# Changing a minibinder against RNA 2'-phosphotransferase

The target was a bacterial RNA 2'-phosphotransferase.

Target sequence: MSRNIRLSLFNLAISILKLIVMSKLTRSEREKLKTMVLKILRDNPDKTGLSPDEWGFVAIDELISICEVKIPWARESWVVDLLKDPDFEILEGKYVRARDGHNYYVEPEPEVAEPPGVLYAVVPKIMLKTVLKSGLKTLKGRFTRLYQTVDEAWYFSMKGSGSDVIISIKSQKAYEKGVKFFLSQRCYNVRYIPPEYLSVKIPRGEFEK

Starting minibinder: SEAEMIDRLVRARSPEIVRMVRAKFPSPQAFRDFARELHASGEINDFEARILEAIGDRLEELDAQ

Predicted starting complex, target first:
Amino acid sequence: MSRNIRLSLFNLAISILKLIVMSKLTRSEREKLKTMVLKILRDNPDKTGLSPDEWGFVAIDELISICEVKIPWARESWVVDLLKDPDFEILEGKYVRARDGHNYYVEPEPEVAEPPGVLYAVVPKIMLKTVLKSGLKTLKGRFTRLYQTVDEAWYFSMKGSGSDVIISIKSQKAYEKGVKFFLSQRCYNVRYIPPEYLSVKIPRGEFEK
Amino acid sequence: SEAEMIDRLVRARSPEIVRMVRAKFPSPQAFRDFARELHASGEINDFEARILEAIGDRLEELDAQ
């Protein structure tokens, strides 16, 4: 088959599949899809392969990839449209969770709270330059966790790759300028902190990196 | 079921799909053969292949009427 003829036939097949995707699901079919997607979001991540954060949020792209495997008939456009249903919660157009019904532990809803004067974050050393230039961004999930003491931050730095650094955060000053801090399970959490409030806090010289 | 959904989706668009396929393919089997080629090459997934196969089956039904 010539390349031009094959491309023409391939384009026709794709056009036909697009016509099918433009068809809406019936109410029954949509409810079935909703049940299956909610089950995926509610199930233990060890079974689903998803990587939810502490509040159950997963990247929408990650969910779509899992749906392609577990629900092969579900077109991406149908899943994306389904996520507008009130039983789902979307964060910043990037993350999604089921609002309830998880069969694994999720943290309770955090509350906006005034932070102490200083908080600490653990950041991979490879990211340090970017963080000091562009700010402390949440790269995955809902929040970046902050620690109230250097010792606590150090402890979690030791549990990681061993190439982390500790960032000191002028949290009260950031709060006064409109940065929101969220308290959950005695820990503070944040979405973003501008770089002007950040400085490197190297642990005491007991361990060199 | 998935089979029932595919049948409904194909039938809902049958006149348009039939016209598109008949313009480019000499027979329903030629269309199914092409769908199988696309599936074997990984250019379409299992569900997409089942849709295209079901379209070929629908065309064959219509040719028999």

All structures and changes in binding described here were predicted by computation, and none was measured.

## Step 1: A12E

A12E, in the binder's first helix, was computed to be favorable. The alanine had no lasting contact with the target, and the glutamate only grazed target S23, but the neighboring binder residue R13 gained a hydrogen bond to that serine. The benefit may therefore have been indirect. This design replaced the starting one as the reference, the best design so far.

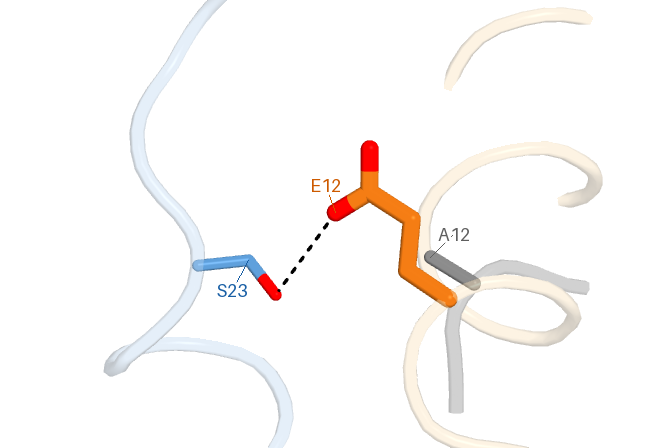
A12E near target S23, with the old side chain in gray, the new one in orange and target residues in blue. Each close-up shows one of several predicted models, with close polar atoms joined by dashes; the text counts only contacts that most of the models share.

## Step 2: L52W

With L52W, in the third helix, predicted affinity was much lower. The leucine had rested against target L17, whereas the tryptophan lay against target A13. Binder M20 and F31 also lost touch with target I16, and binder F34 with target R6. The bulky ring probably did not fit the leucine's space and disturbed the surrounding packing. L52 was kept.

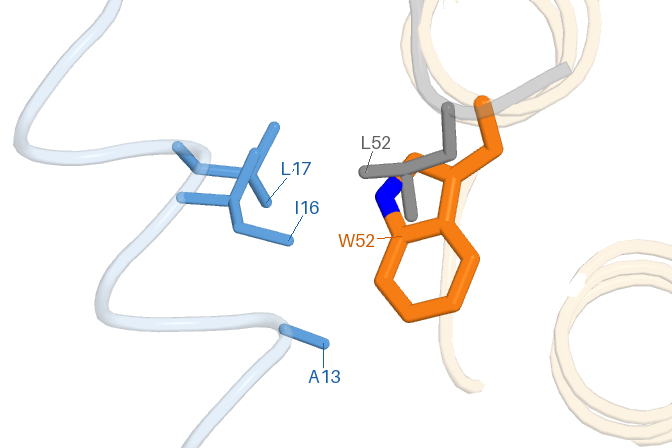
L52W with target A13, I16 and L17.

## Step 3: E48D

E48D, also in the third helix, left predicted affinity about the same. The glutamate had touched target L17 and R75 and formed a salt bridge with the arginine. The shorter aspartate packed less against R75 but preserved the bridge and the L17 contact, which likely explains the tolerance. The reference did not change.

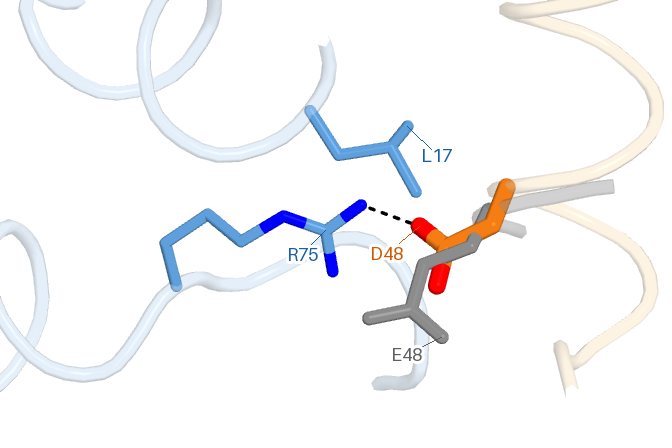
E48D beside target L17 and R75.

## Step 4: E48Q

At the same position, E48Q was computed to be unfavorable. Glutamine is close to glutamate in size but uncharged, and it stayed against target L17 while losing both the salt bridge and the packing with target R75. Letting go of that arginine was the likely cost, despite new contacts from binder M5, R8 and R13. The mutation was dropped.

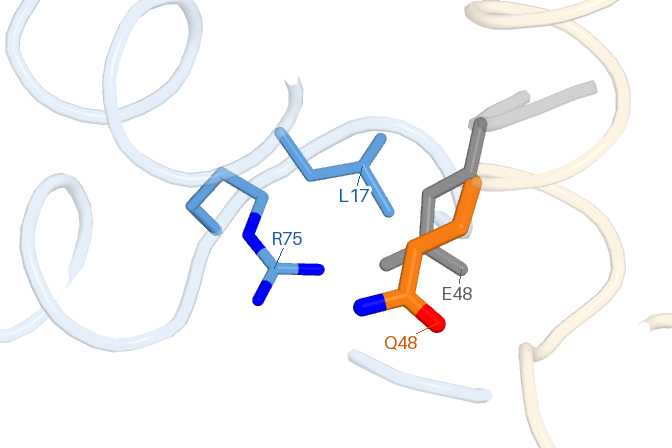
E48Q with target L17 and R75.

## Step 5: F47R

Predicted affinity was lower for F47R, in the third helix. The phenylalanine had lain against target W73 and R75. Arginine kept those contacts and hydrogen-bonded to the W73 backbone, but it brought a positive charge close to R75, and binder E48 lost its salt bridge there. The hydrogen bond from binder R13 to target S23 also disappeared. Repulsion plausibly added to the cost of removing the ring, and F47 stayed.

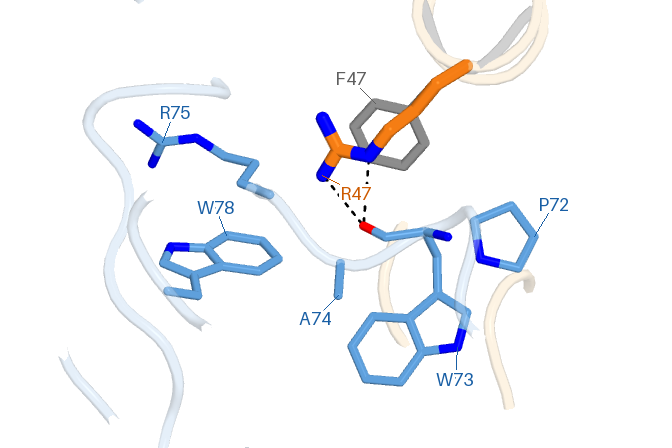
F47R among target P72, W73, R75 and W78, with the old binder laid onto the new pose.

## Step 6: N45D

For N45D, in the loop before the third helix, predicted affinity was higher. The asparagine had only brushed target P72 and R75. Aspartate, nearly the same shape but negatively charged, formed a salt bridge with R75, and binder F47 gained contact with target W78. A charge added without extra bulk seems to have suited this spot. The design carrying A12E and N45D became the reference.

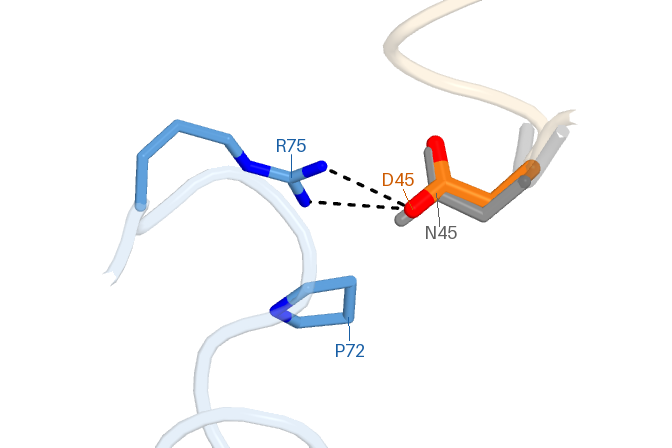
N45D next to target P72 and R75.

## Step 7: E48I

E48I, in the third helix, proved unfavorable in the calculation. Isoleucine still met target L17 but could not replace the glutamate's salt bridge with target R75. Nearby, binder I51 and L52 came away from L17, and binder F47 from target W78. Losing R75 and loosening the helix's packing probably both mattered, and the reference stood.

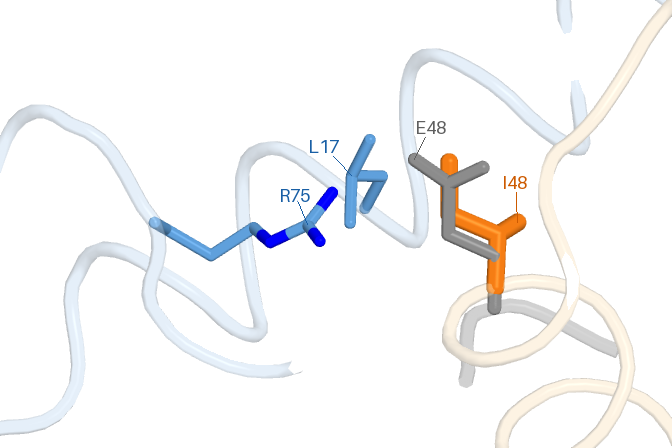
E48I alongside target L17 and R75.

## Step 8: R8S

R8S, in the first helix, lowered predicted affinity. The arginine had formed a salt bridge with target E29, hydrogen-bonded to the backbone of target K24 and leaned on target T26. Serine touched and hydrogen-bonded to E29 alone. The binder shifted, gaining contacts around its first helix but losing others, including the bridge from its E48 to target R75. Arginine's reach and charge apparently helped set the pose, so it was retained.

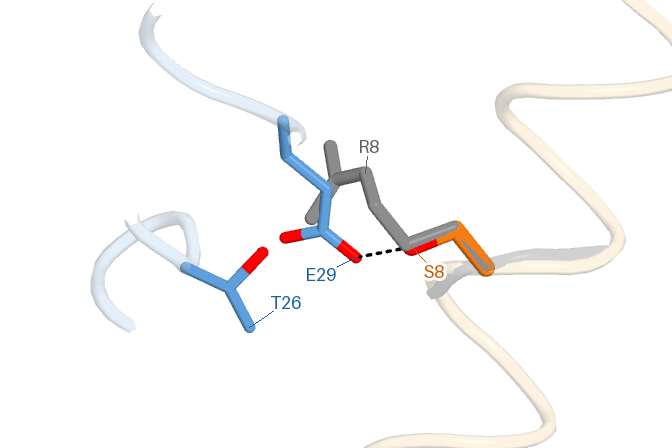
R8S near target T26 and E29, with the old binder superimposed on the new pose.

## Step 9: D45E

The loop mutation D45E was computed to be strongly unfavorable. Where aspartate had formed a salt bridge with target R75, glutamate made no stable contact with the target, and binder F47 lost target W78. The charge was the same, so the extra methylene presumably put the carboxylate in the wrong place. D45 remained.

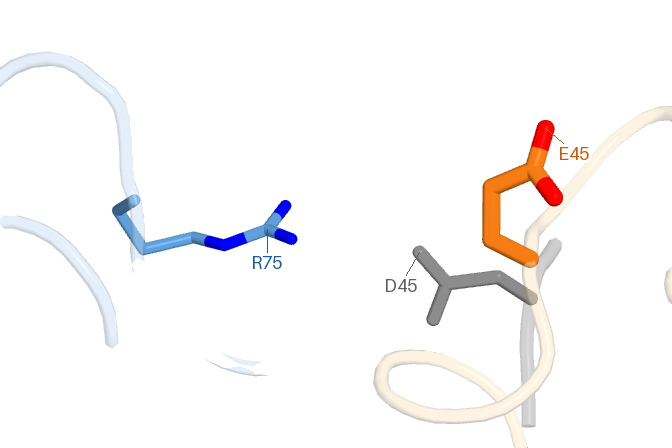
D45E and target R75.

## Step 10: M20R

M20R, in the first helix, was computed to be roughly neutral. Methionine had spread across target L12, S15, I16 and L19. Arginine kept the L12 contact and hydrogen-bonded to S15, giving up the rest. Its aliphatic stem may have supplied the packing that mattered, but the reference kept methionine.

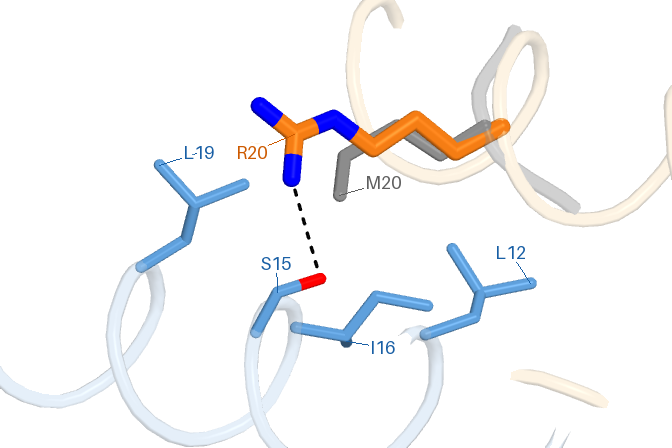
M20R with target L12, S15, I16 and L19.

## Step 11: F47L

Predicted affinity fell sharply with F47L, in the third helix. Leucine still touched target W73 and R75 but no longer reached target W78, which met binder M5 instead. Hydrophobicity alone was apparently not enough, perhaps because a flat ring fits against tryptophans and an arginine better than a smaller, branched chain. The mutation was discarded.

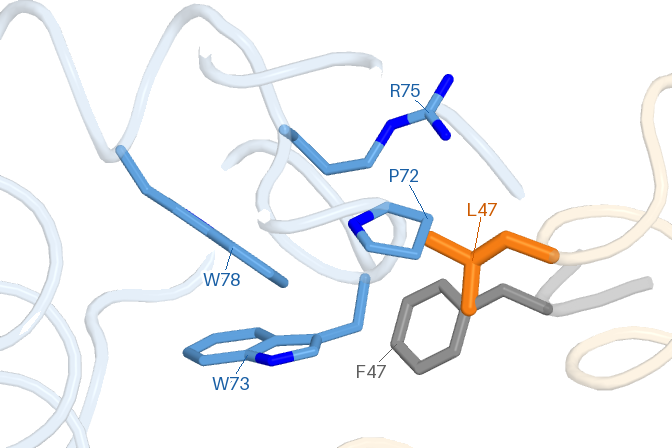
L47 replacing F47 (F47L) among target P72, W73, R75 and W78.

## Step 12: K24R

K24R, in the binder's first helix, made little difference to predicted affinity. Like the lysine, the arginine hydrogen-bonded to target S8 and lay along target L9 and L12. Both side chains offer a long nonpolar stem with a hydrogen-bond donor at the tip, which probably made them interchangeable. The reference was unchanged.

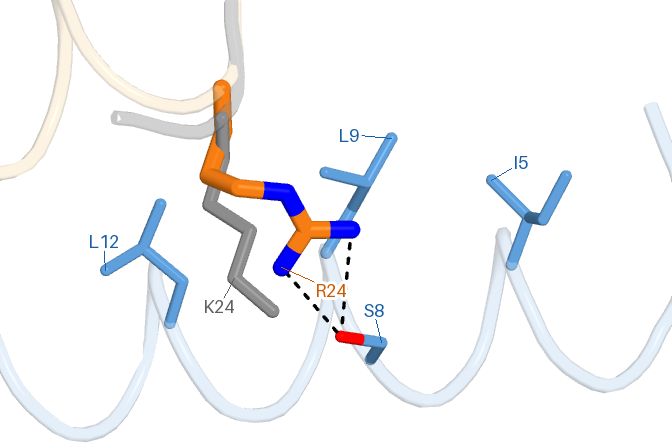
K24R beside target I5, S8, L9 and L12.

## Step 13: F47Y

F47Y, in the third helix, came out as strongly unfavorable in the prediction. Tyrosine stayed against target W73 and R75, added contact with target P72 and hydrogen-bonded to the W73 backbone. However, it lost target W78, and the salt bridges from binder D45 and E48 to R75 both broke. Accommodating the hydroxyl seems to have upset the arrangement around R75, at a cost the hydrogen bond did not repay. F47 was kept.

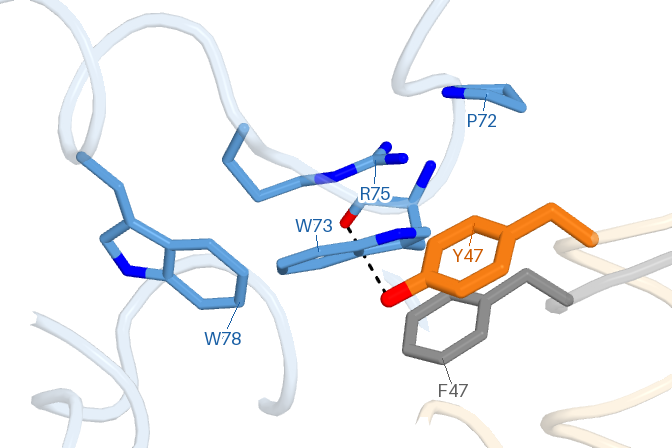
F47Y with target P72, W73, R75 and W78.

## Step 14: E43T

With E43T, in the loop after the second helix, predicted affinity was essentially unchanged. Threonine preserved the glutamate's contact with target F10 but not its salt bridge with target R6, and binder L38 slipped off F10. The bridge may have been dispensable because binder E37 also paired with R6. The mutation was not carried forward.

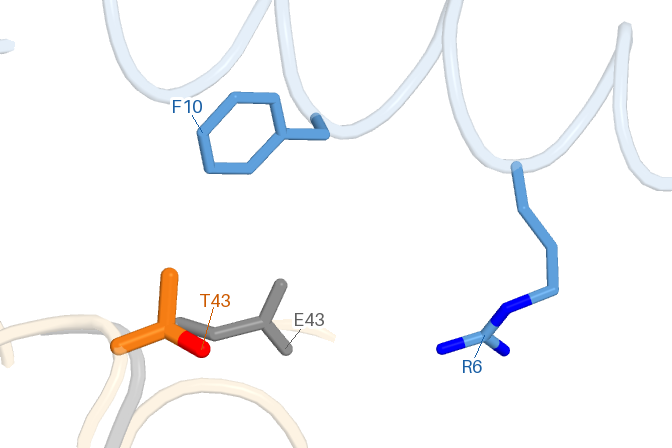
E43T near target R6 and F10.

## Step 15: R8Q

R8Q, in the first helix, gave a much lower predicted affinity. Glutamine touched target E29 and hydrogen-bonded to target S28 and K32. Binder R13 took over the old arginine's bonds to E29 and the target K24 backbone, while binder L9 left target I20 and binder E48 lost its bridge to target R75. As with serine, the replacement contacts seem to have come with a poorer pose, though they do not explain why glutamine fared worse. R8 stayed.

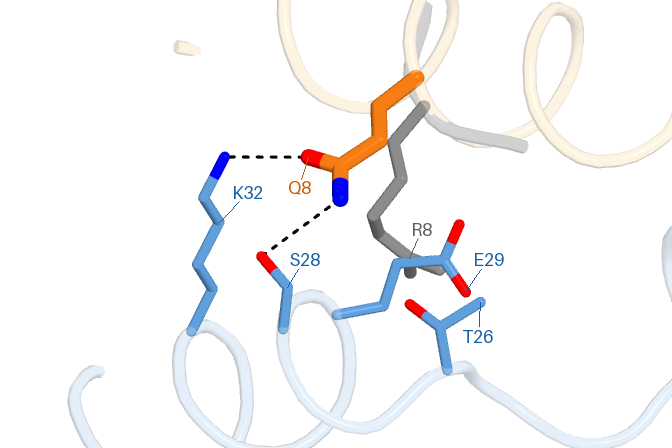
R8Q with target T26, S28, E29 and K32, the old binder overlaid on the new pose.

## Step 16: M20Q

For M20Q, in the first helix, predicted affinity hardly moved. Glutamine held on to target L12 but lost methionine's contacts with target S15, I16 and L19. Together with the arginine result, this suggested that those contacts contributed little, at least while L12 stayed covered. The reference stood.

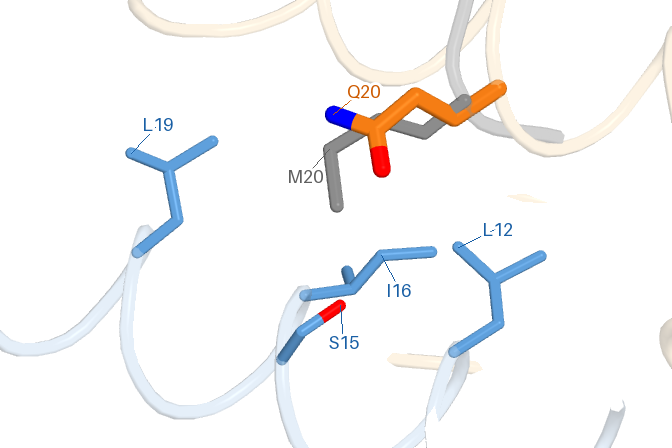
M20Q beside target L12, S15, I16 and L19.

## Step 17: E48W

E48W, in the third helix, was about neutral for predicted affinity. Tryptophan could not form the glutamate's salt bridge, but it lay against target R75 as well as target L17 and V21. This broader packing may have made up for the charge: both tolerated replacements here stayed in touch with R75, whereas glutamine and isoleucine did not. E48 was retained.

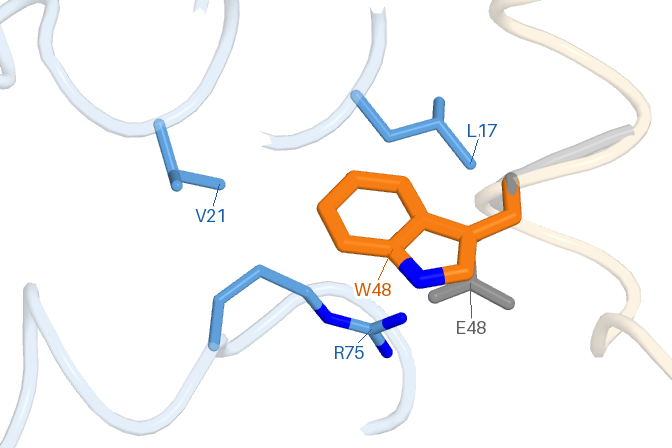
E48W with target L17, V21 and R75.

## The final design

The best design was the one from step 6, carrying A12E and N45D. Its predicted affinity was much higher than that of the starting design, and its interface was modelled with confidence.

Final minibinder: SEAEMIDRLVRERSPEIVRMVRAKFPSPQAFRDFARELHASGEIDDFEARILEAIGDRLEELDAQ

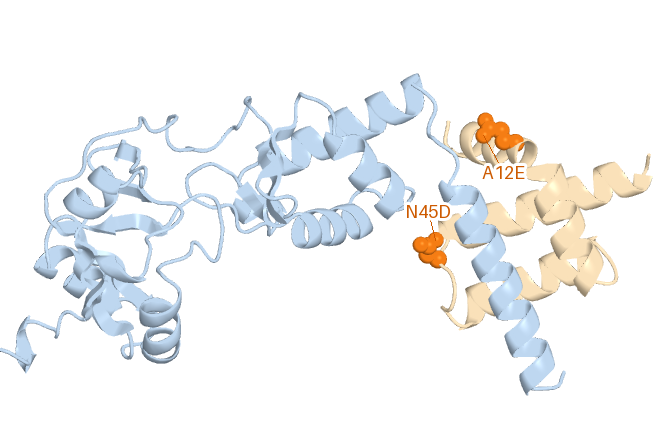
The whole final complex, with the target in pale blue, the binder in pale orange and the side chains changed by A12E and N45D as orange spheres.

## What the target wants from a binder

The predictions favored a nonpolar surface against the target helix bearing L9, F10, L12, I16, L17 and I20. Binder L9, I17, F25, F31, F34, L38, I51 and L52 supplied much of it. Of these, only L52 was varied, and it did far better than the bulkier tryptophan.

Around target W73, R75 and W78, the predictions favored phenylalanine at binder position 47 over arginine, leucine or tyrosine, and aspartate at 45 over asparagine or glutamate. Position 48 did best with a side chain that engaged R75, either an acid or tryptophan.

In the binder's first helix, the calculations preferred arginine at 8, pairing with target E29, and glutamate over alanine at 12, possibly through the bond from binder R13 to target S23. Binder positions 20, 24 and 43 tolerated the replacements tried.

The changes to avoid, by these predictions, were extra bulk at 52, shorter neutral side chains at 8, a longer acid at 45, any of the tested substitutes for F47, and a residue at 48 that lost contact with target R75.